# Side-chain requirements for a minibinder against the chaperone NapD

The site studied here, on the chaperone NapD from an unclassified Roseateles, posed a problem of mixed chemistry. It consisted largely of β-strands, in which valines and other nonpolar residues lay among histidines and charged side chains. A binder had to cover the nonpolar surface without stranding the polar groups around it.

The target sequence was: MPAEMHIASVVVQVLPRLLDAAAAAVDRMPSARLHGRSASGKLVVTLDGNTAGEILDQVGELQGLPGVVNVALVYQHVEPEPEPEPCLQEEPRP

The starting design, a 66-residue minibinder, was: SNFDLYLSKEFKEIMKDPEARKKLEKLLEKLEREGTIDIDEVEREFPGYSKRTLYAIAAFLFANYQ

Structure prediction before any mutation:
């Protein structure tokens, strides 16, 4: 399978008058997806990356958008490399 | 709540299902009580969804919680 899959979900709080601009900026980020937004200035976004650094870079990009007050990391999934092969673990099947 | 003014295509699919909406409400109530969500709880309510979708659901709940 391909390299590690890093997925983060974030809530971006932005000044409401800049909500549309922030949403458009998310749409321009190739590894980000906008899943929803609210009139109160919240965006629900997921970020993909091959490394934790790529996730952090995207969080920083969101934090730097005009009008963004906060980027709350809600959850992050980091799939480590598979564990080394276990010892012999073979179960007969009926 | 003002949050449901716009939903992505992916979330629109989920929100079409009345049972999925009830599950979201249940998870939101738990989030309001506990202040956090365990992704395993989300996966338990939405079995068979990709991790991306589960994480988007978690973020949606957090956005709605506030």
């Amino acid at each position: 399978m391909p390299a590690e899959m890093h997925i983060a979900s974030v809530v971006v709080q932005v000044l409401p008058r800049l909500l549309d601009a922030a949403a458009a900026a998310v749409d321009r980020m190739p590894s980000a997806r906008l899943h929803g937004r609210s009139a109160s200035g919240k965006l629900v976004v997921t970020l993909d990356g091959n490394t934790a650094g790529e996730i952090l870079d995207q969080v920083g990009e969101l934090q730097g958008l005009p009008g963004v007050v906060n980027v709350a990391l809600v959850y992050q999934h980091v799939e480590p490399e598979p564990e080394p092969e276990p010892c012999l673990q073979e179960e007969p099947r009926p | 709540s003002n949050f449901d003014l716009y939903l992505s295509k992916e979330f629109k699919e989920i929100m079409k299902d009345p049972e999925a909406r009830k599950k979201l409400e249940k998870l939101l109530e738990k989030l309001e009580r506990e202040g956090t969500i365990d992704i395993d709880e989300v996966e338990r309510e939405f079995p068979g969804y990709s991790k991306r979708t589960l994480y988007a659901i978690a973020a949606f709940l957090f956005a709605n919680y506030q």

At the outset, the binder's first strand paired with target H35 and R37, while its fourth helix lay across the sheet near target V11, T46 and V74. Each variant carried one swap and was compared with the working design, the best obtained up to that point. All structures and binding effects described here were computed rather than measured.

## 1. I39V

Incorporating I39V was predicted to leave affinity essentially unaltered. In the binder's third helix, valine rested against target Y75 as isoleucine had, suggesting that this contact did not need the extra carbon. Binder K51 lost touch with target H77, and binder Y55 with target Q76, at no evident cost. I39 was retained.

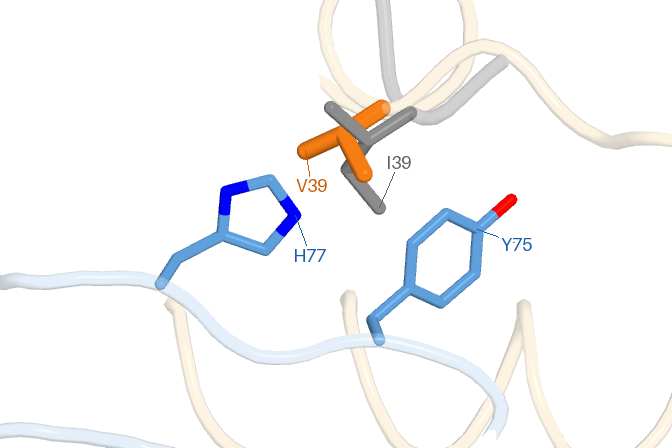
The I39V swap beside target Y75 and H77, with the old side chain gray, the new one orange and target residues blue. Here and below, any dashes link polar atoms that lie close in one sampled model; a bond that most other predictions lack is treated as absent in the text.

## 2. A59I

Predicted affinity was compromised by A59I. The alanine, in the fourth helix, had sat against target V74, whereas the isoleucine variant could not be placed reliably on the target. A branched side chain may have been too bulky where the helix approached the sheet. A59 was kept.

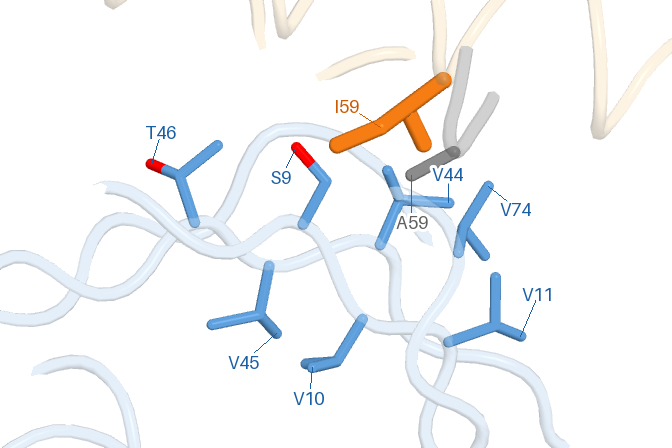
The A59I swap with target V11, V44, T46 and V74 among the surrounding residues.

## 3. L5F

The computed effect of L5F was strongly favorable for binding. Leucine, in the loop preceding the binder's first strand, had only grazed target R37, but phenylalanine lay against G36, R37, S38 and V44. Glycine leaves the backbone exposed, and a broad, flat ring was plausibly well suited to covering it while reaching the neighboring valine. This variant became the working design.

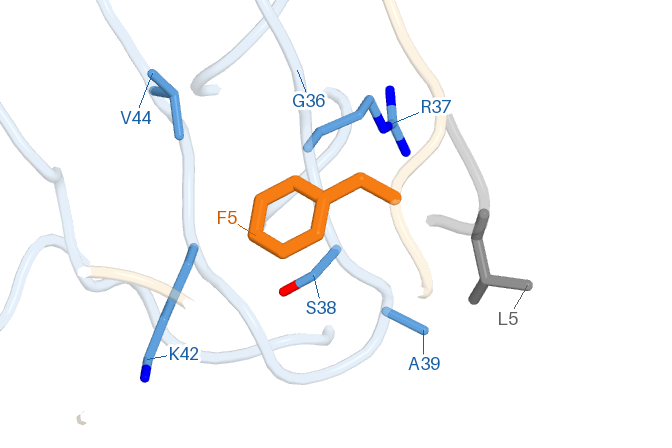
The L5F swap with target G36, R37, S38 and V44.

## 4. A56L

With A56L, the working design remained by far the better predicted binder. Alanine in the fourth helix had contacted target H35, and leucine left the complex without a dependable modelled arrangement. As at position 59, one helical turn away, the likely explanation was a lack of room. The swap was discarded.

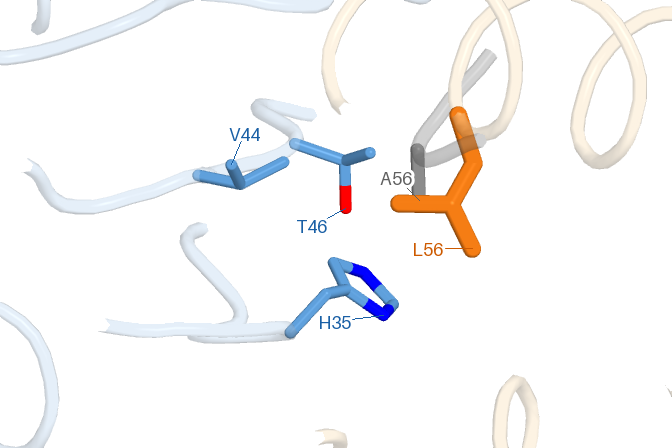
The A56L swap with target H35, V44 and T46.

## 5. Y6V

With Y6V introduced, the predicted affinity rose. Tyrosine in the first strand had both leaned on target R37 and formed a main-chain hydrogen bond with it. Valine kept only the hydrogen bond, while binder F5 gained contact with target K42. Because β-branched residues favor extended conformations, valine may have steadied the strand pairing. The swap was carried forward alongside L5F.

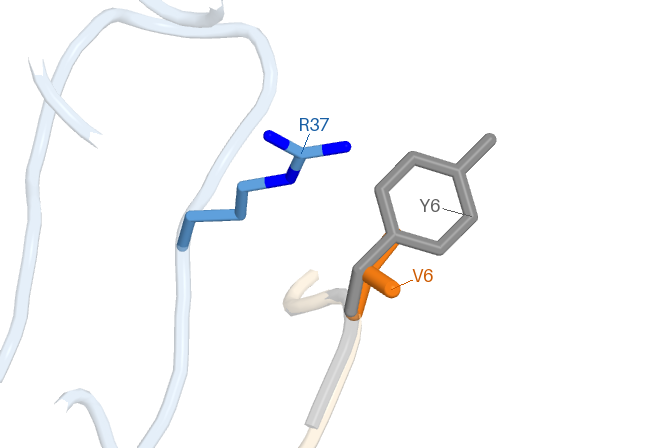
The Y6V swap beside target R37.

## 6. F62H

F62H was expected to decrease affinity. Both residues, in the fourth helix, touched target V74, so no lost contact accounted for the decline. The smaller, more polar imidazole was presumably a poorer partner for a valine than the phenyl ring had been. F62 stayed in place.

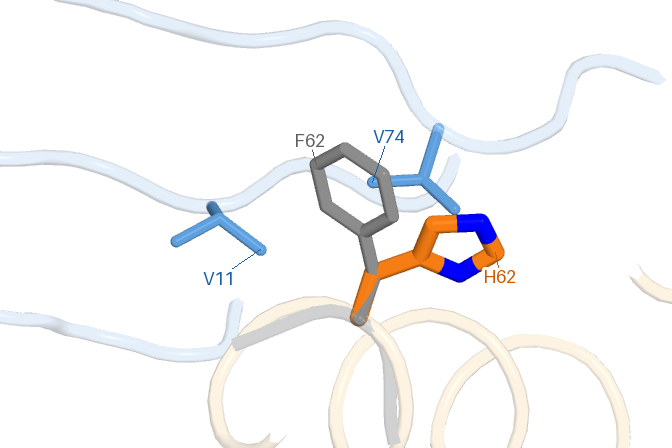
The F62H swap with target V11 and V74.

## 7. I37L

Incorporating I37L made no appreciable difference to modelled affinity. The isoleucine, in a binder loop, had no persistent contact with the target, whereas the leucine variant formed a backbone hydrogen bond to target Y75. That bond brought no discernible advantage, and the working design kept I37.

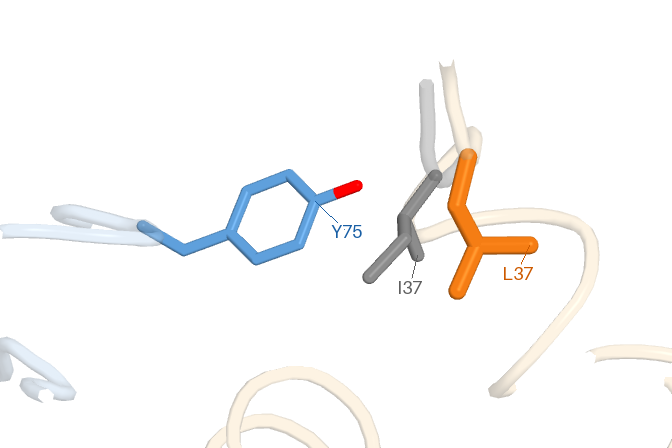
The I37L swap near target Y75.

## 8. F5L

Predicted affinity was severely compromised by the reversion F5L. Phenylalanine had covered target G36, R37, S38, K42 and V44, but leucine held no lasting contact. Binder F3 picked up contacts with target S38 and K42, evidently without compensating. Hydrophobicity alone therefore seemed insufficient at position 5, and F5 was retained.

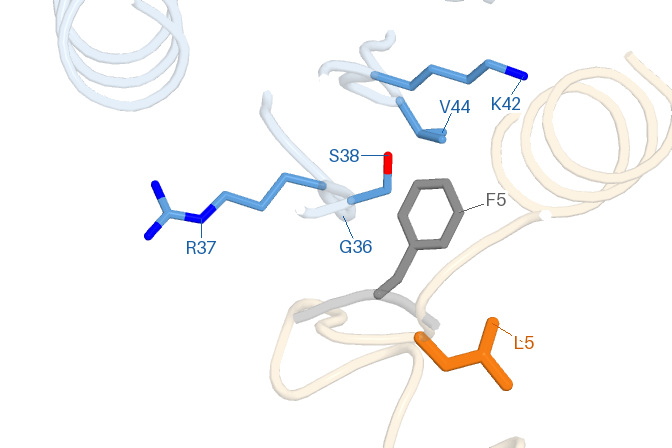
The F5L swap with target G36, R37, S38, K42 and V44.

## 9. R52V

The computed effect of R52V was roughly neutral. Arginine in the fourth helix had contacted target R33, H35 and T46 and formed a salt bridge with D48, but it also brought its positive charge close to that of R33. Valine rested against target I7, R33 and T46. Relief of repulsion and the new nonpolar contact may have offset the lost salt bridge. R52 was left unchanged.

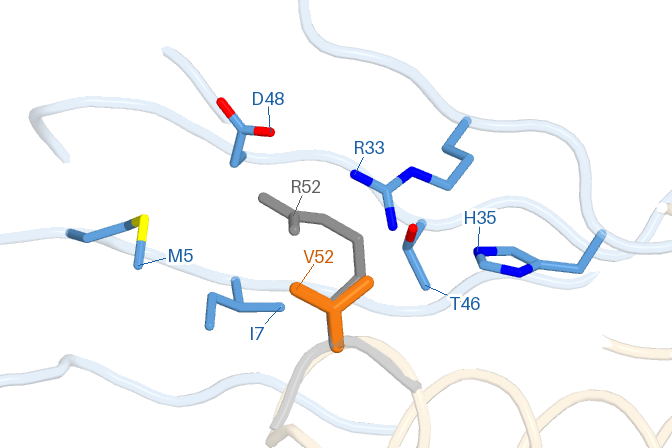
The R52V swap with target I7, R33, H35, T46 and D48.

## 10. F60M

With F60M, the working design was still the better binder in the predictions. Methionine, in the fourth helix, preserved the phenylalanine's contact with target V44 and also reached H35, so the contacts did not explain the loss. A rigid ring may have filled this space better than a flexible chain. The swap was not adopted.

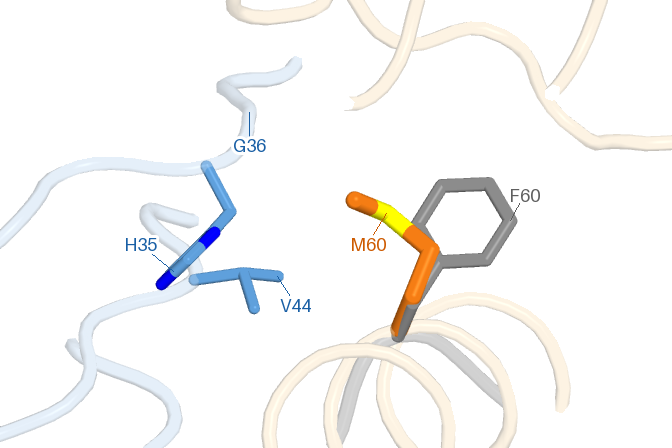
The F60M swap with target H35, G36 and V44.

## 11. F5D

With F5D introduced, the predicted affinity fell sharply. Of the patch that the ring had covered, aspartate touched only target R37, and the binder settled into a different position. Binder V6 lost its main-chain hydrogen bond with R37, S8 its bond to the backbone of target H35, and F11 its contact with H35. The ring thus appeared to support the neighboring strand in a way that a small, charged group could not. F5 was kept.

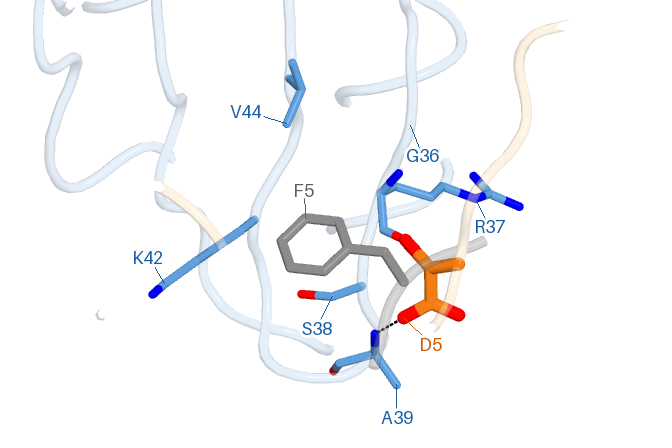
The F5D swap with target G36, R37, S38, K42 and V44.

## 12. F11K

F11K was expected to decrease affinity substantially. Phenylalanine in the binder's first helix had lain against target H35, which lysine scarcely reached, and binder S8 lost its hydrogen bond to the H35 backbone. A flexible, charged chain was probably a poor substitute for an aromatic surface beside the imidazole. The working design retained F11.

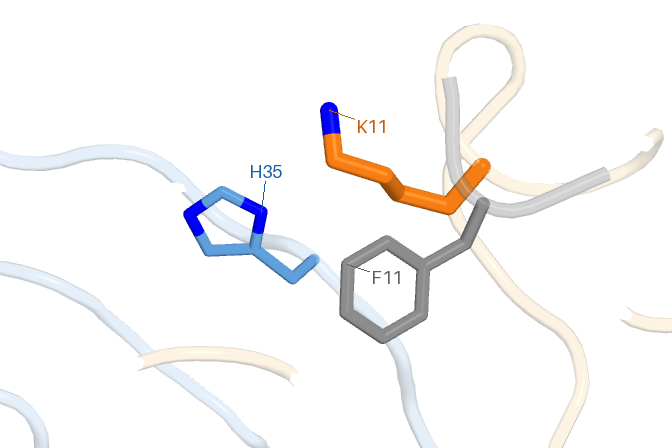
The F11K swap beside target H35.

## 13. D4Q

Incorporating D4Q reduced the modelled affinity. Both side chains, in the binder's N-terminal loop, made only glancing contact with target R37, S38 and A39, leaving the result unexplained by contacts. Removing a negative charge near R37 might have weakened a longer-range attraction. D4 was preserved.

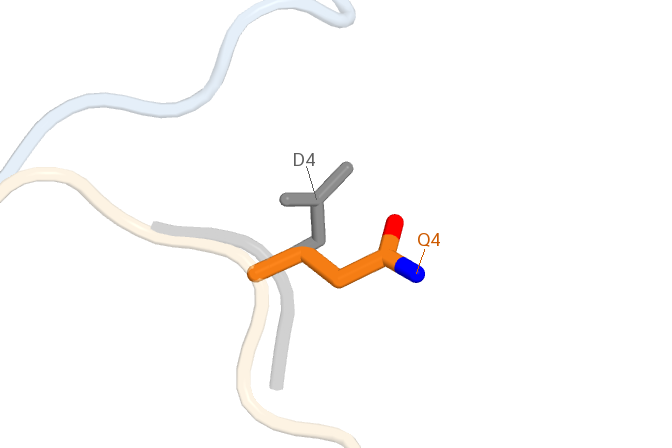
The D4Q swap, with no target residue close enough to be drawn.

## 14. F5H

Predicted affinity was heavily compromised by F5H. Histidine merely brushed target G36 and R37, where phenylalanine had spread across the patch to V44. Binder S8 also lost its bond to the target H35 backbone, and binder F60 parted from V44. Taken with the leucine and aspartate variants, this suggested that the position needed a ring that was both large and nonpolar. F5 again remained.

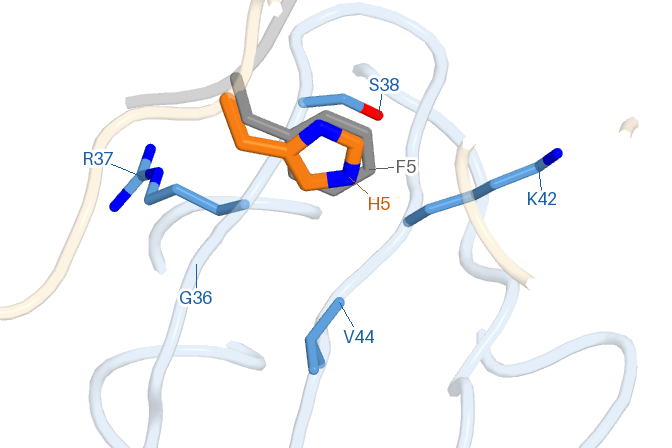
The F5H swap with target G36, R37, S38, K42 and V44.

## 15. S8D

The computed effect of S8D was favorable for binding. Aspartate, in the first strand, maintained serine's main-chain pairing and contact with target H35, but exchanged an additional hydrogen bond to the H35 backbone for a salt bridge with target R33. The charge pairing apparently outweighed both that loss and the loss of contact between binder F5 and target K42. S8D joined L5F and Y6V in the working design.

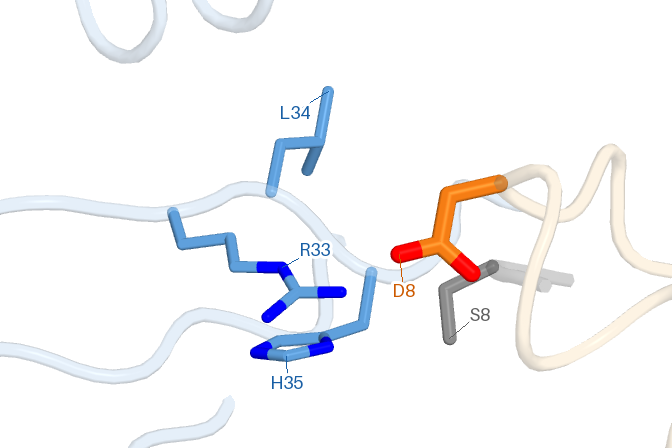
The S8D swap with target R33, L34 and H35.

## 16. L7I

With L7I, the variant fell far short of the working design in predicted binding. Leucine in the first strand had lightly touched target H35 and G36. Isoleucine contacted target L34 and formed its own main-chain hydrogen bond with H35, which binder R52 also came to touch. However, binder V6 and D8 lost their main-chain bonds to R37 and H35, respectively. The strand seemed to have slipped out of register, so a preference for β-structure was no guarantee of good pairing. L7 was retained.

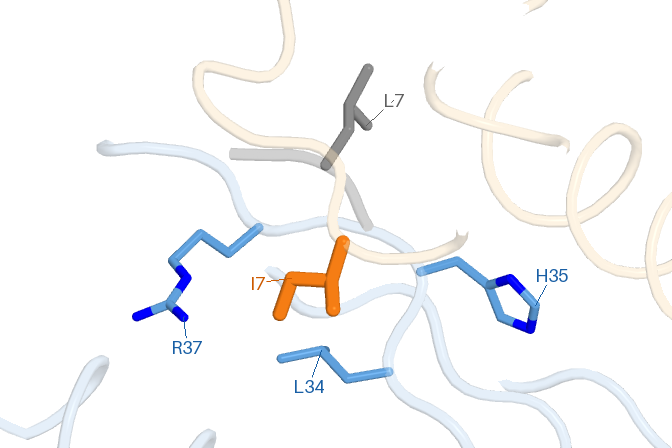
The L7I swap with target L34, H35 and R37, the old binder superimposed on the new pose.

## 17. I37L

With I37L introduced into the design now carrying D8, the predicted affinity held about steady. Neither loop residue engaged the target consistently, and the earlier hydrogen bond to target Y75 did not recur, although binder F5 regained contact with target K42. The position appeared indifferent to these two isomers, and I37 was kept.

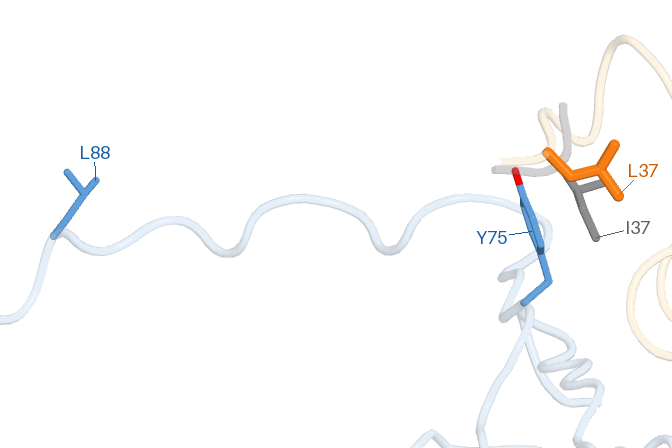
The I37L swap with target Y75 and L88.

## The final design and the preferences of the site

The best design, L5F/Y6V/S8D, was predicted to bind far better than the starting one, and its interface was modelled with confidence.

Its sequence was: SNFDFVLDKEFKEIMKDPEARKKLEKLLEKLEREGTIDIDEVEREFPGYSKRTLYAIAAFLFANYQ

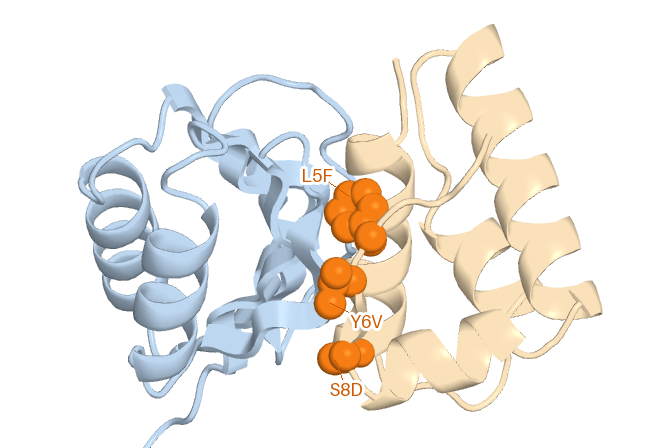
The final complex, with the target pale blue, the binder pale orange and side chains that differ from the start as orange spheres.

The predictions favored a binder anchored along target R33 to S38. Binder position 5 called for a large, nonpolar ring over target G36 and V44. Valine was preferred to tyrosine at position 6, and leucine to isoleucine at 7, in a strand paired with target R37 and H35. Aspartate at 8 complemented target R33, which also formed a salt bridge with binder E10 in the final model. Phenylalanine at 11 suited target H35, and aspartate was preferred to glutamine at 4.

Along the fourth helix, the predictions favored alanines at 56 and 59 and phenylalanines at 60 and 62, the latter pair against target V44 and V74. Binder Y55 and A63 also contributed hydrogen bonds and nonpolar contacts, but were not varied. Positions 37, 39 and 52 tolerated the swaps tried. The changes to avoid, on this computed evidence, were added bulk where the helix met the sheet, polar or flexible replacements for the interface phenylalanines, and swaps that disturbed the strand pairing.